# Fitting a helical minibinder to a DUF4911 domain

The site on this DUF4911 domain-containing protein from Spirochaetales poses a mixed chemical problem. Leucine, valine and proline side chains lie beside exposed backbone groups, with charged residues around them. A binder has to cover the nonpolar surface while replacing the hydrogen bonds that buried polar groups would otherwise make with water.

Target sequence: MKVVAVKDITRKDVPIYYRRVFTATAVLEILNEHLTRNIEFIIETKPTGAREVTVNLLELLEYPLVPVLRELRESITAMDKNGALP

Starting minibinder, 91 residues: DKKIFKKLLRKIIKIMKKKVKDKELKQILKQLLKILENATSPKALKIIFEDIIEIIEEDKELYDFFKKDNPDPEAAKAFKYAKELYKKMKQ

The predicted pose of the binder on its target:
């Protein structure tokens, strides 16, 4: 299993200054097939400056959730660090 | 068997959410519970139980609560019965 891409990223307006909320499409590779799933992810900036990423899978996926959510979190964290998020 | 298994998984996940201190694992468990409520196939339920096992094996608090030498009796009983149904259930 591998996260191929996180695309179609749209930022939602929320009235909480330390929280950024996004919707996106995750492209996953499972058993040499590409699957797409709608996701929501939230990036919170703590008082220390640390950023916490939470990923919610919005569609049913018949695959173990733990590795999927962890790899999505890692990919999104990298995108945020590289300035690739809207 | 499917209905009983789903009820057992719901109970186990709720216990895990209450006991776990790791914030990431708590969020994963919240999402597993949501997925469980929408799960309709034996395959989906068995995959959820596999995630449950992985989380219990990873987190010391949960491992001690479910599997150590003196586990919580109710949690251990629920986990044992879920494991029996997992083995019996056809996909």

All structures and outcomes described here are predictions from a structural model, and none has been verified by experiment.

The binder's second helix lies against the target's strand at Val55 to Leu57 and its helix at Leu65 and Leu69. The binder's third helix covers the target's Glu62 to Val66, where a loop turns into that helix. Each trial makes one mutation in the parent sequence, the best design up to that point, and is compared with it.

## Trial 1: Glu58 to Asp

Glu58, in the binder's third helix, forms a salt bridge with target Arg70. Shortening it to Asp is predicted to weaken binding sharply, and the mutation is dropped. The variant has no reliable docked arrangement, so its contacts cannot be read. Since the charge is unchanged, the likely problem is reach, although Asp is also less favorable in a helix.

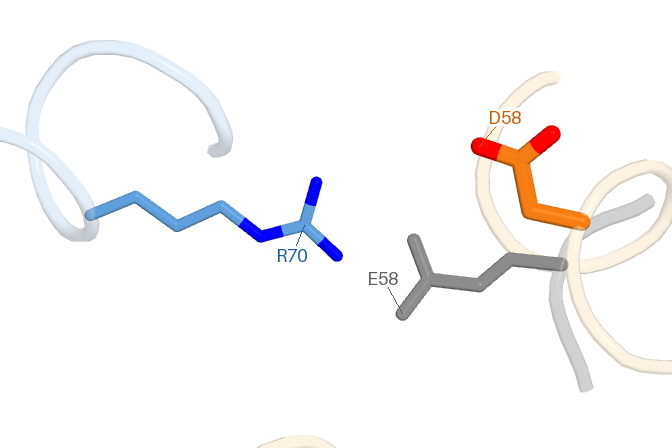
Binder Glu58 to Asp beside Arg70, with the old side chain in gray, the new one in orange and target residues in blue. The close-ups each come from a single predicted structure, whose polar contacts are dashed; some don't hold up in repeat predictions, and the text doesn't count them.

## Trial 2: Ile35 to Ala

Ile35, in the binder's second helix, rests against target Leu65. With Ala here the modelled interface improves, and the variant becomes the parent sequence. Ala35 only grazes Leu65, and binder Asp51 also stops packing against that leucine. Lost contacts do not explain a gain, but the branched Ile may have been crowding this spot.

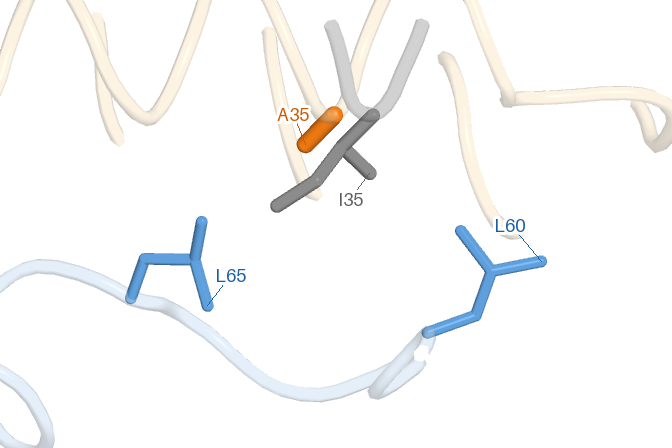
Binder Ile35 to Ala, with target Leu60 and Leu65.

## Trial 3: Gln31 to Ile

Gln31, in the binder's second helix, hydrogen-bonds to target Asn56 and the backbone of Leu57, and packs against Asn56 and Leu69. The modelled interaction gets much weaker with Ile, so Gln stays. Ile31 keeps only the Leu69 contact, while binder Lys23 gains some packing against target Glu52. A hydrocarbon side chain probably leaves the strand's polar groups covered but without partners.

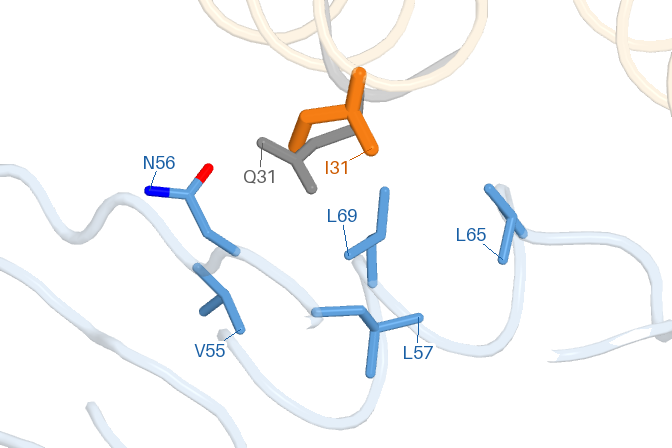
Binder Gln31 to Ile, with target Val55, Asn56, Leu57, Leu65 and Leu69.

## Trial 4: Ser41 to Ile

From a binder loop, Ser41 hydrogen-bonds to target Glu62. Replacing it with Ile is predicted to diminish binding and is not kept. Ile41 hardly reaches Glu62, and binder Ala44 loses its contact with that residue too. The carboxylate presumably prefers a small hydroxyl donor to a bulky nonpolar neighbor.

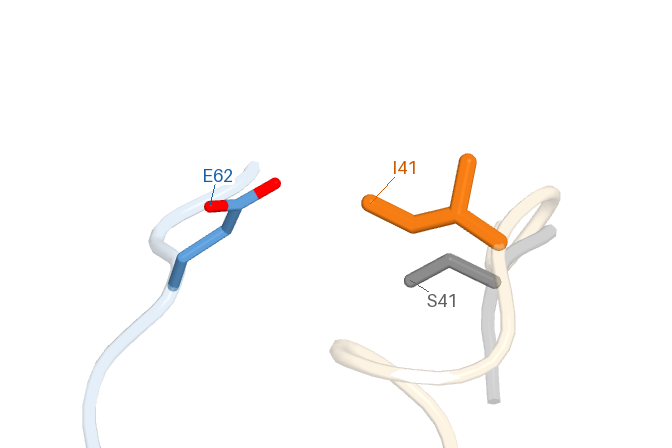
Binder Ser41 to Ile, with target Glu62.

## Trial 5: Lys43 to Arg

Lys43, in the binder's third helix, makes only marginal contact with target Glu62. Arg leaves predicted binding about the same, and the parent sequence stands. Arg43 does form a salt bridge with Glu62, and binder Glu24 gains packing against target Arg70. The new ion pair may repay little more than the cost of displacing water and immobilizing a long side chain.

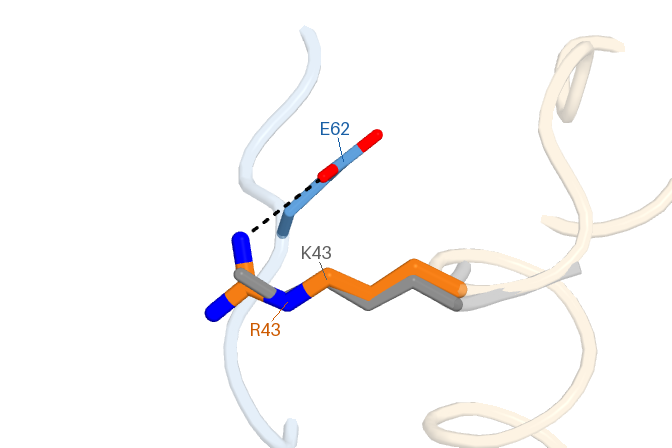
Binder Lys43 to Arg, with target Glu62.

## Trial 6: Glu24 to Thr

Glu24, in the binder's second helix, forms salt bridges with target Arg70 and Arg73 and also packs against Arg73. With Thr the modelled interface deteriorates, so Glu is retained. Thr24 still touches Arg73, but the salt bridges are gone. Elsewhere, binder Glu54 pairs with Arg70 and binder Gln31 bonds to the backbone of target Val55. These gains apparently cannot replace a negative charge beside the arginines.

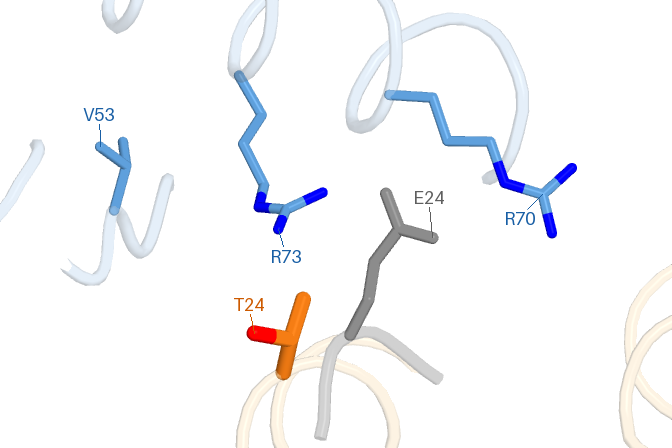
Binder Glu24 to Thr, with target Val53, Arg70 and Arg73.

## Trial 7: Gln27 to Asn

Gln27, in the binder's second helix, lies against Thr54 on the target's strand. The change to Asn is predicted to strengthen binding and is carried forward. Asn27 keeps the Thr54 contact and adds a hydrogen bond to the backbone of target Val55. The shorter side chain seems to place its amide at a better distance from the strand, with less flexibility to lose on binding.

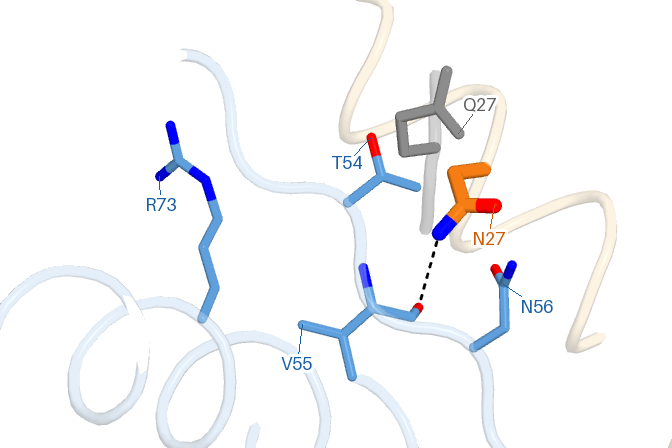
Binder Gln27 to Asn, with target Thr54, Val55, Asn56 and Arg73.

## Trial 8: Gln31 to Trp

In the current parent sequence, binder Gln31 hydrogen-bonds to target Asn56 and the backbone of Val55 and Leu57, while packing against Asn56 and Leu69. Trp is predicted to diminish binding severely and is discarded. The model cannot place this variant on the target with confidence. The indole is probably too large for the space and, like Ile, cannot reproduce an amide's paired donor and acceptor.

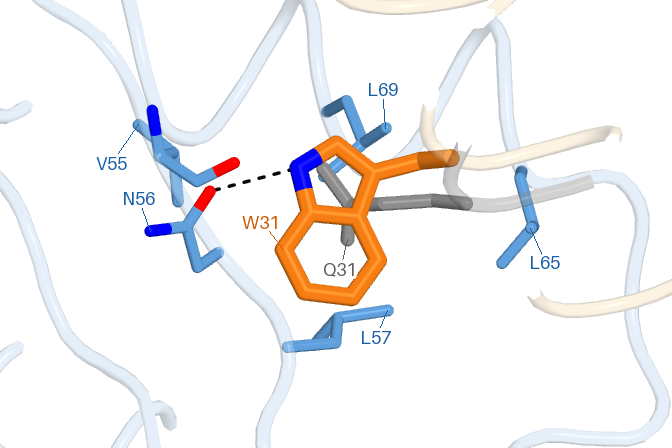
Binder Gln31 to Trp, with target Val55, Asn56, Leu57, Leu65 and Leu69.

## Trial 9: Asp51 to Phe

Asp51, in the binder's third helix, sits against target Pro64 and Val66 and hydrogen-bonds to the backbone of Leu65 and Val66. With Phe, the modelled interaction gets far weaker, and Asp stays. No dependable pose emerges for the variant. Backbone NH groups at the start of a helix lack partners within it, and Asp51 appears to cap them. Phe would remove that cap and add bulk, even though the nearby side chains are nonpolar.

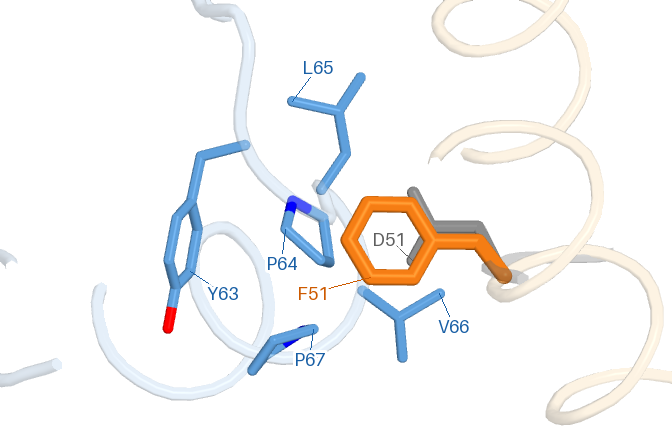
Binder Asp51 to Phe, with the variant laid onto the earlier design's pose beside target Tyr63, Pro64, Leu65, Val66 and Pro67.

## Trial 10: Gln31 to Asn

Binder Gln31 still bonds to target Asn56 and the backbone of Val55 and Leu57, and touches Leu69. Asn is predicted to boost binding, and this variant becomes the parent sequence. Asn31 preserves the backbone bonds and the Leu69 contact but lets go of Asn56, which now bonds to binder Asn27. Binder Lys34 gains a hydrogen bond to the Leu57 backbone, while binder Ile47 loses contact with target Glu62.

Taken with Ile and Trp, this suggests that position 31 needs an amide, and that a compact one lets its neighbors reach the strand as well.

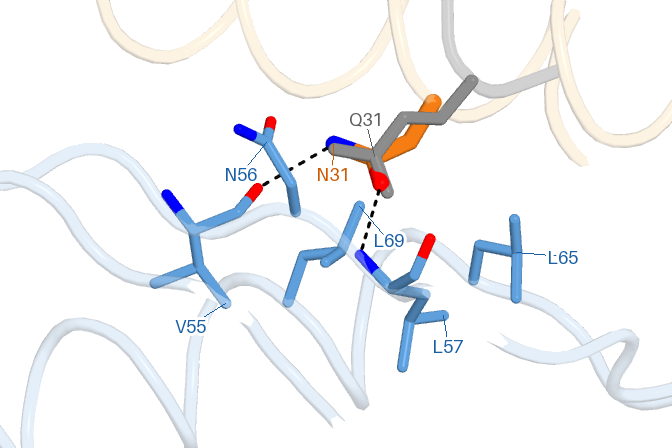
Binder Gln31 to Asn, with target Val55, Asn56, Leu57, Leu65 and Leu69.

## Trial 11: Lys90 to Thr

Lys90, in a loop at the binder's C-terminus, has no persistent contact with the target. The modelled interaction is essentially unchanged with Thr, which is not adopted. Thr90 makes no stable contact either, so this position is probably too remote to matter.

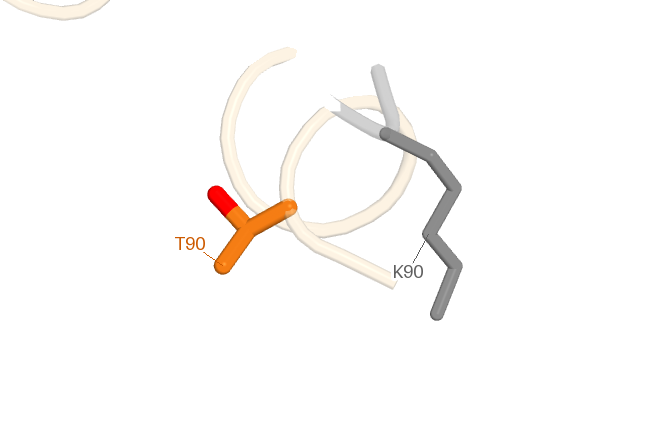
Binder Lys90 to Thr, with no target residue close enough to draw.

## Trial 12: Glu24 to Asp

Binder Glu24 now packs against target Arg73 and forms a salt bridge with it. Asp makes no clear difference to predicted binding, so Glu remains. Asp24 pairs with Arg70 and Arg73, and binder Ile28 gains contacts with target Val66 and Arg70. Alongside the Thr result, this suggests that charge matters more than length here, unlike at binder position 58.

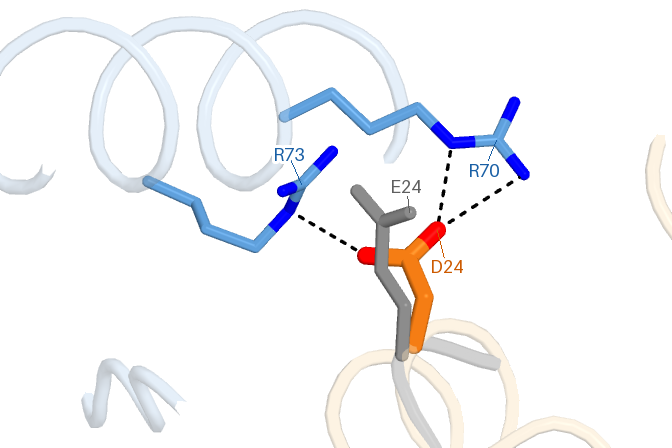
Binder Glu24 to Asp, with target Arg70 and Arg73.

## Trial 13: Ala44 to Gln

Ala44, in the binder's third helix, touches target Glu62. With Gln the modelled interface holds steady, and the mutation is set aside. Gln44 still packs against Glu62, which gains a salt bridge with binder Lys43 and contact with binder Ile47 but loses its hydrogen bond to binder Ser41. Binder Asn38 also meets target Leu60. The gains and the loss seem to cancel.

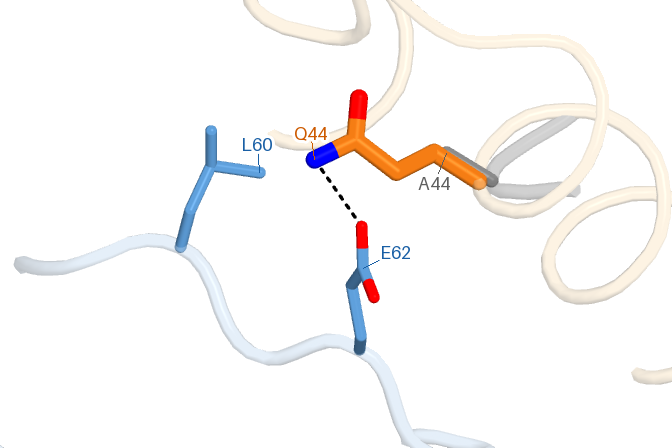
Binder Ala44 to Gln, with target Leu60 and Glu62.

## Trial 14: Glu57 to Asn

Glu57 belongs to the binder's third helix but makes no lasting target contact. Predicted binding stays level with Asn, and the parent sequence is kept. Asn57 also stays clear of the target, which likely explains why removing this charge matters so little.

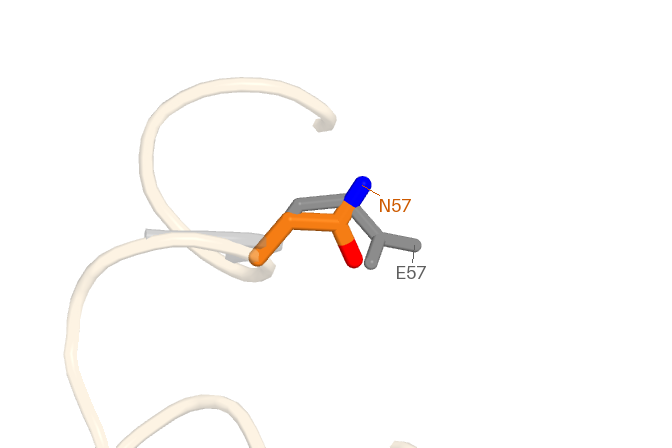
Binder Glu57 to Asn, with no target residue close enough to draw.

## Trial 15: Ile55 to Leu

Ile55, in the binder's third helix, packs against target Val66. Leu gives a comparable modelled interaction and is not carried forward. Leu55 keeps the Val66 contact, while binder Glu54 loses its own and binder Ile47 regains target Glu62. Either aliphatic shape appears able to cover the valine.

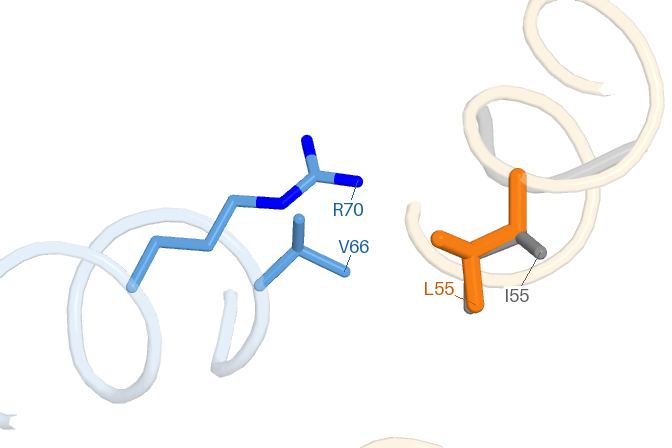
Binder Ile55 to Leu, with target Val66 and Arg70.

## Trial 16: Ala76 to Lys

Ala76, in the binder's fifth helix, has no regular contact with the target. Changing it to Lys has no appreciable effect on predicted binding, so Ala stays. Lys76 finds no steady partner on the target, and its charge is presumably left to the solvent.

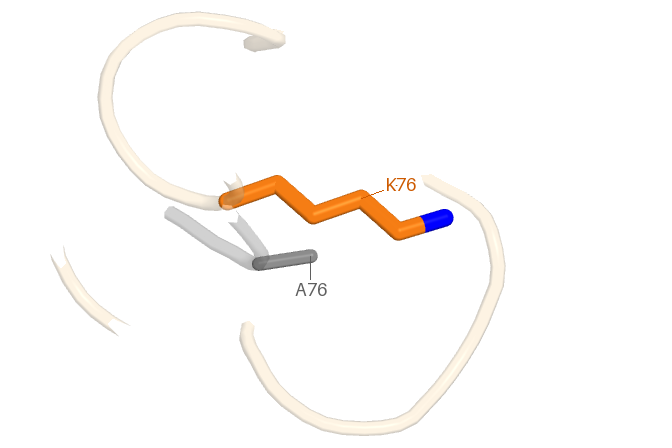
Binder Ala76 to Lys, with no target residue close enough to draw.

## Trial 17: Glu54 to Gln

Glu54, in the binder's third helix, lies against target Val66. The modelled interface is much the same with Gln, and the parent sequence is retained. Gln54 keeps that contact, suggesting that the side chain's length and shape count for more than its charge, even near target Arg70.

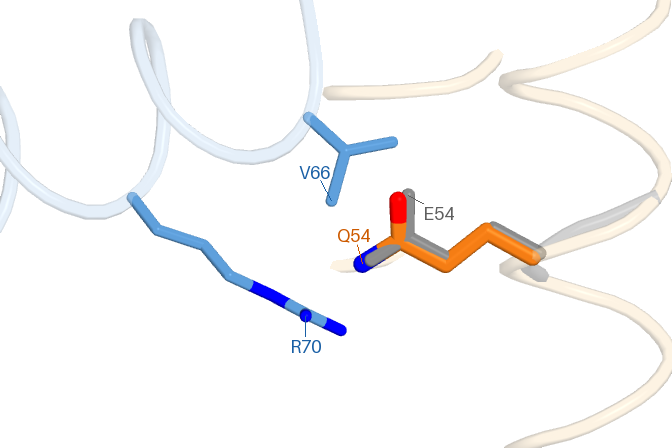
Binder Glu54 to Gln, with target Val66 and Arg70.

## The resulting design

The best design comes from trial 10 and combines Ile35 to Ala, Gln27 to Asn and Gln31 to Asn. It is predicted to bind far more strongly than the starting design, and its interface is modelled with confidence.

Final sequence: DKKIFKKLLRKIIKIMKKKVKDKELKNILKNLLKALENATSPKALKIIFEDIIEIIEEDKELYDFFKKDNPDPEAAKAFKYAKELYKKMKQ

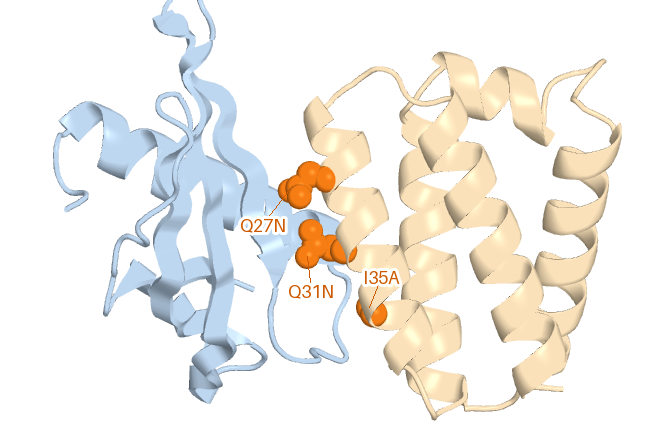
The whole final complex, with the target in pale blue, the binder in pale orange and the side chains that differ from the start as orange spheres.

## What this target wants from a binder

Above all, the predictions favor short polar side chains that satisfy the target's exposed backbone. Binder Asn27 and Asn31 bond along the target strand from Val55 to Leu57, joined by binder Lys34, and binder Asp51 caps the target helix at Leu65 and Val66.

Nonpolar packing surrounds these bonds. Binder Ile28 meets target Leu69, Leu32 meets Leu65, and Ile47 meets Tyr63 and Pro64, though none of these binder positions was varied. Binder position 55 accepts Ile or Leu against target Val66, and position 35 does better with Ala than Ile.

The target's Arg70 and Arg73 call for acids, with Glu at binder position 58 and either Glu or Asp at 24. Target Glu62 suits a small donor such as binder Ser41, while an extra salt bridge to it brings no predicted gain.

The predictions argue against bulky nonpolar residues at binder positions 31, 41 and 51, against shortening Glu58, and against neutralizing position 24. The mutations tried away from the interface, at binder positions 57, 76 and 90, offer no predicted benefit.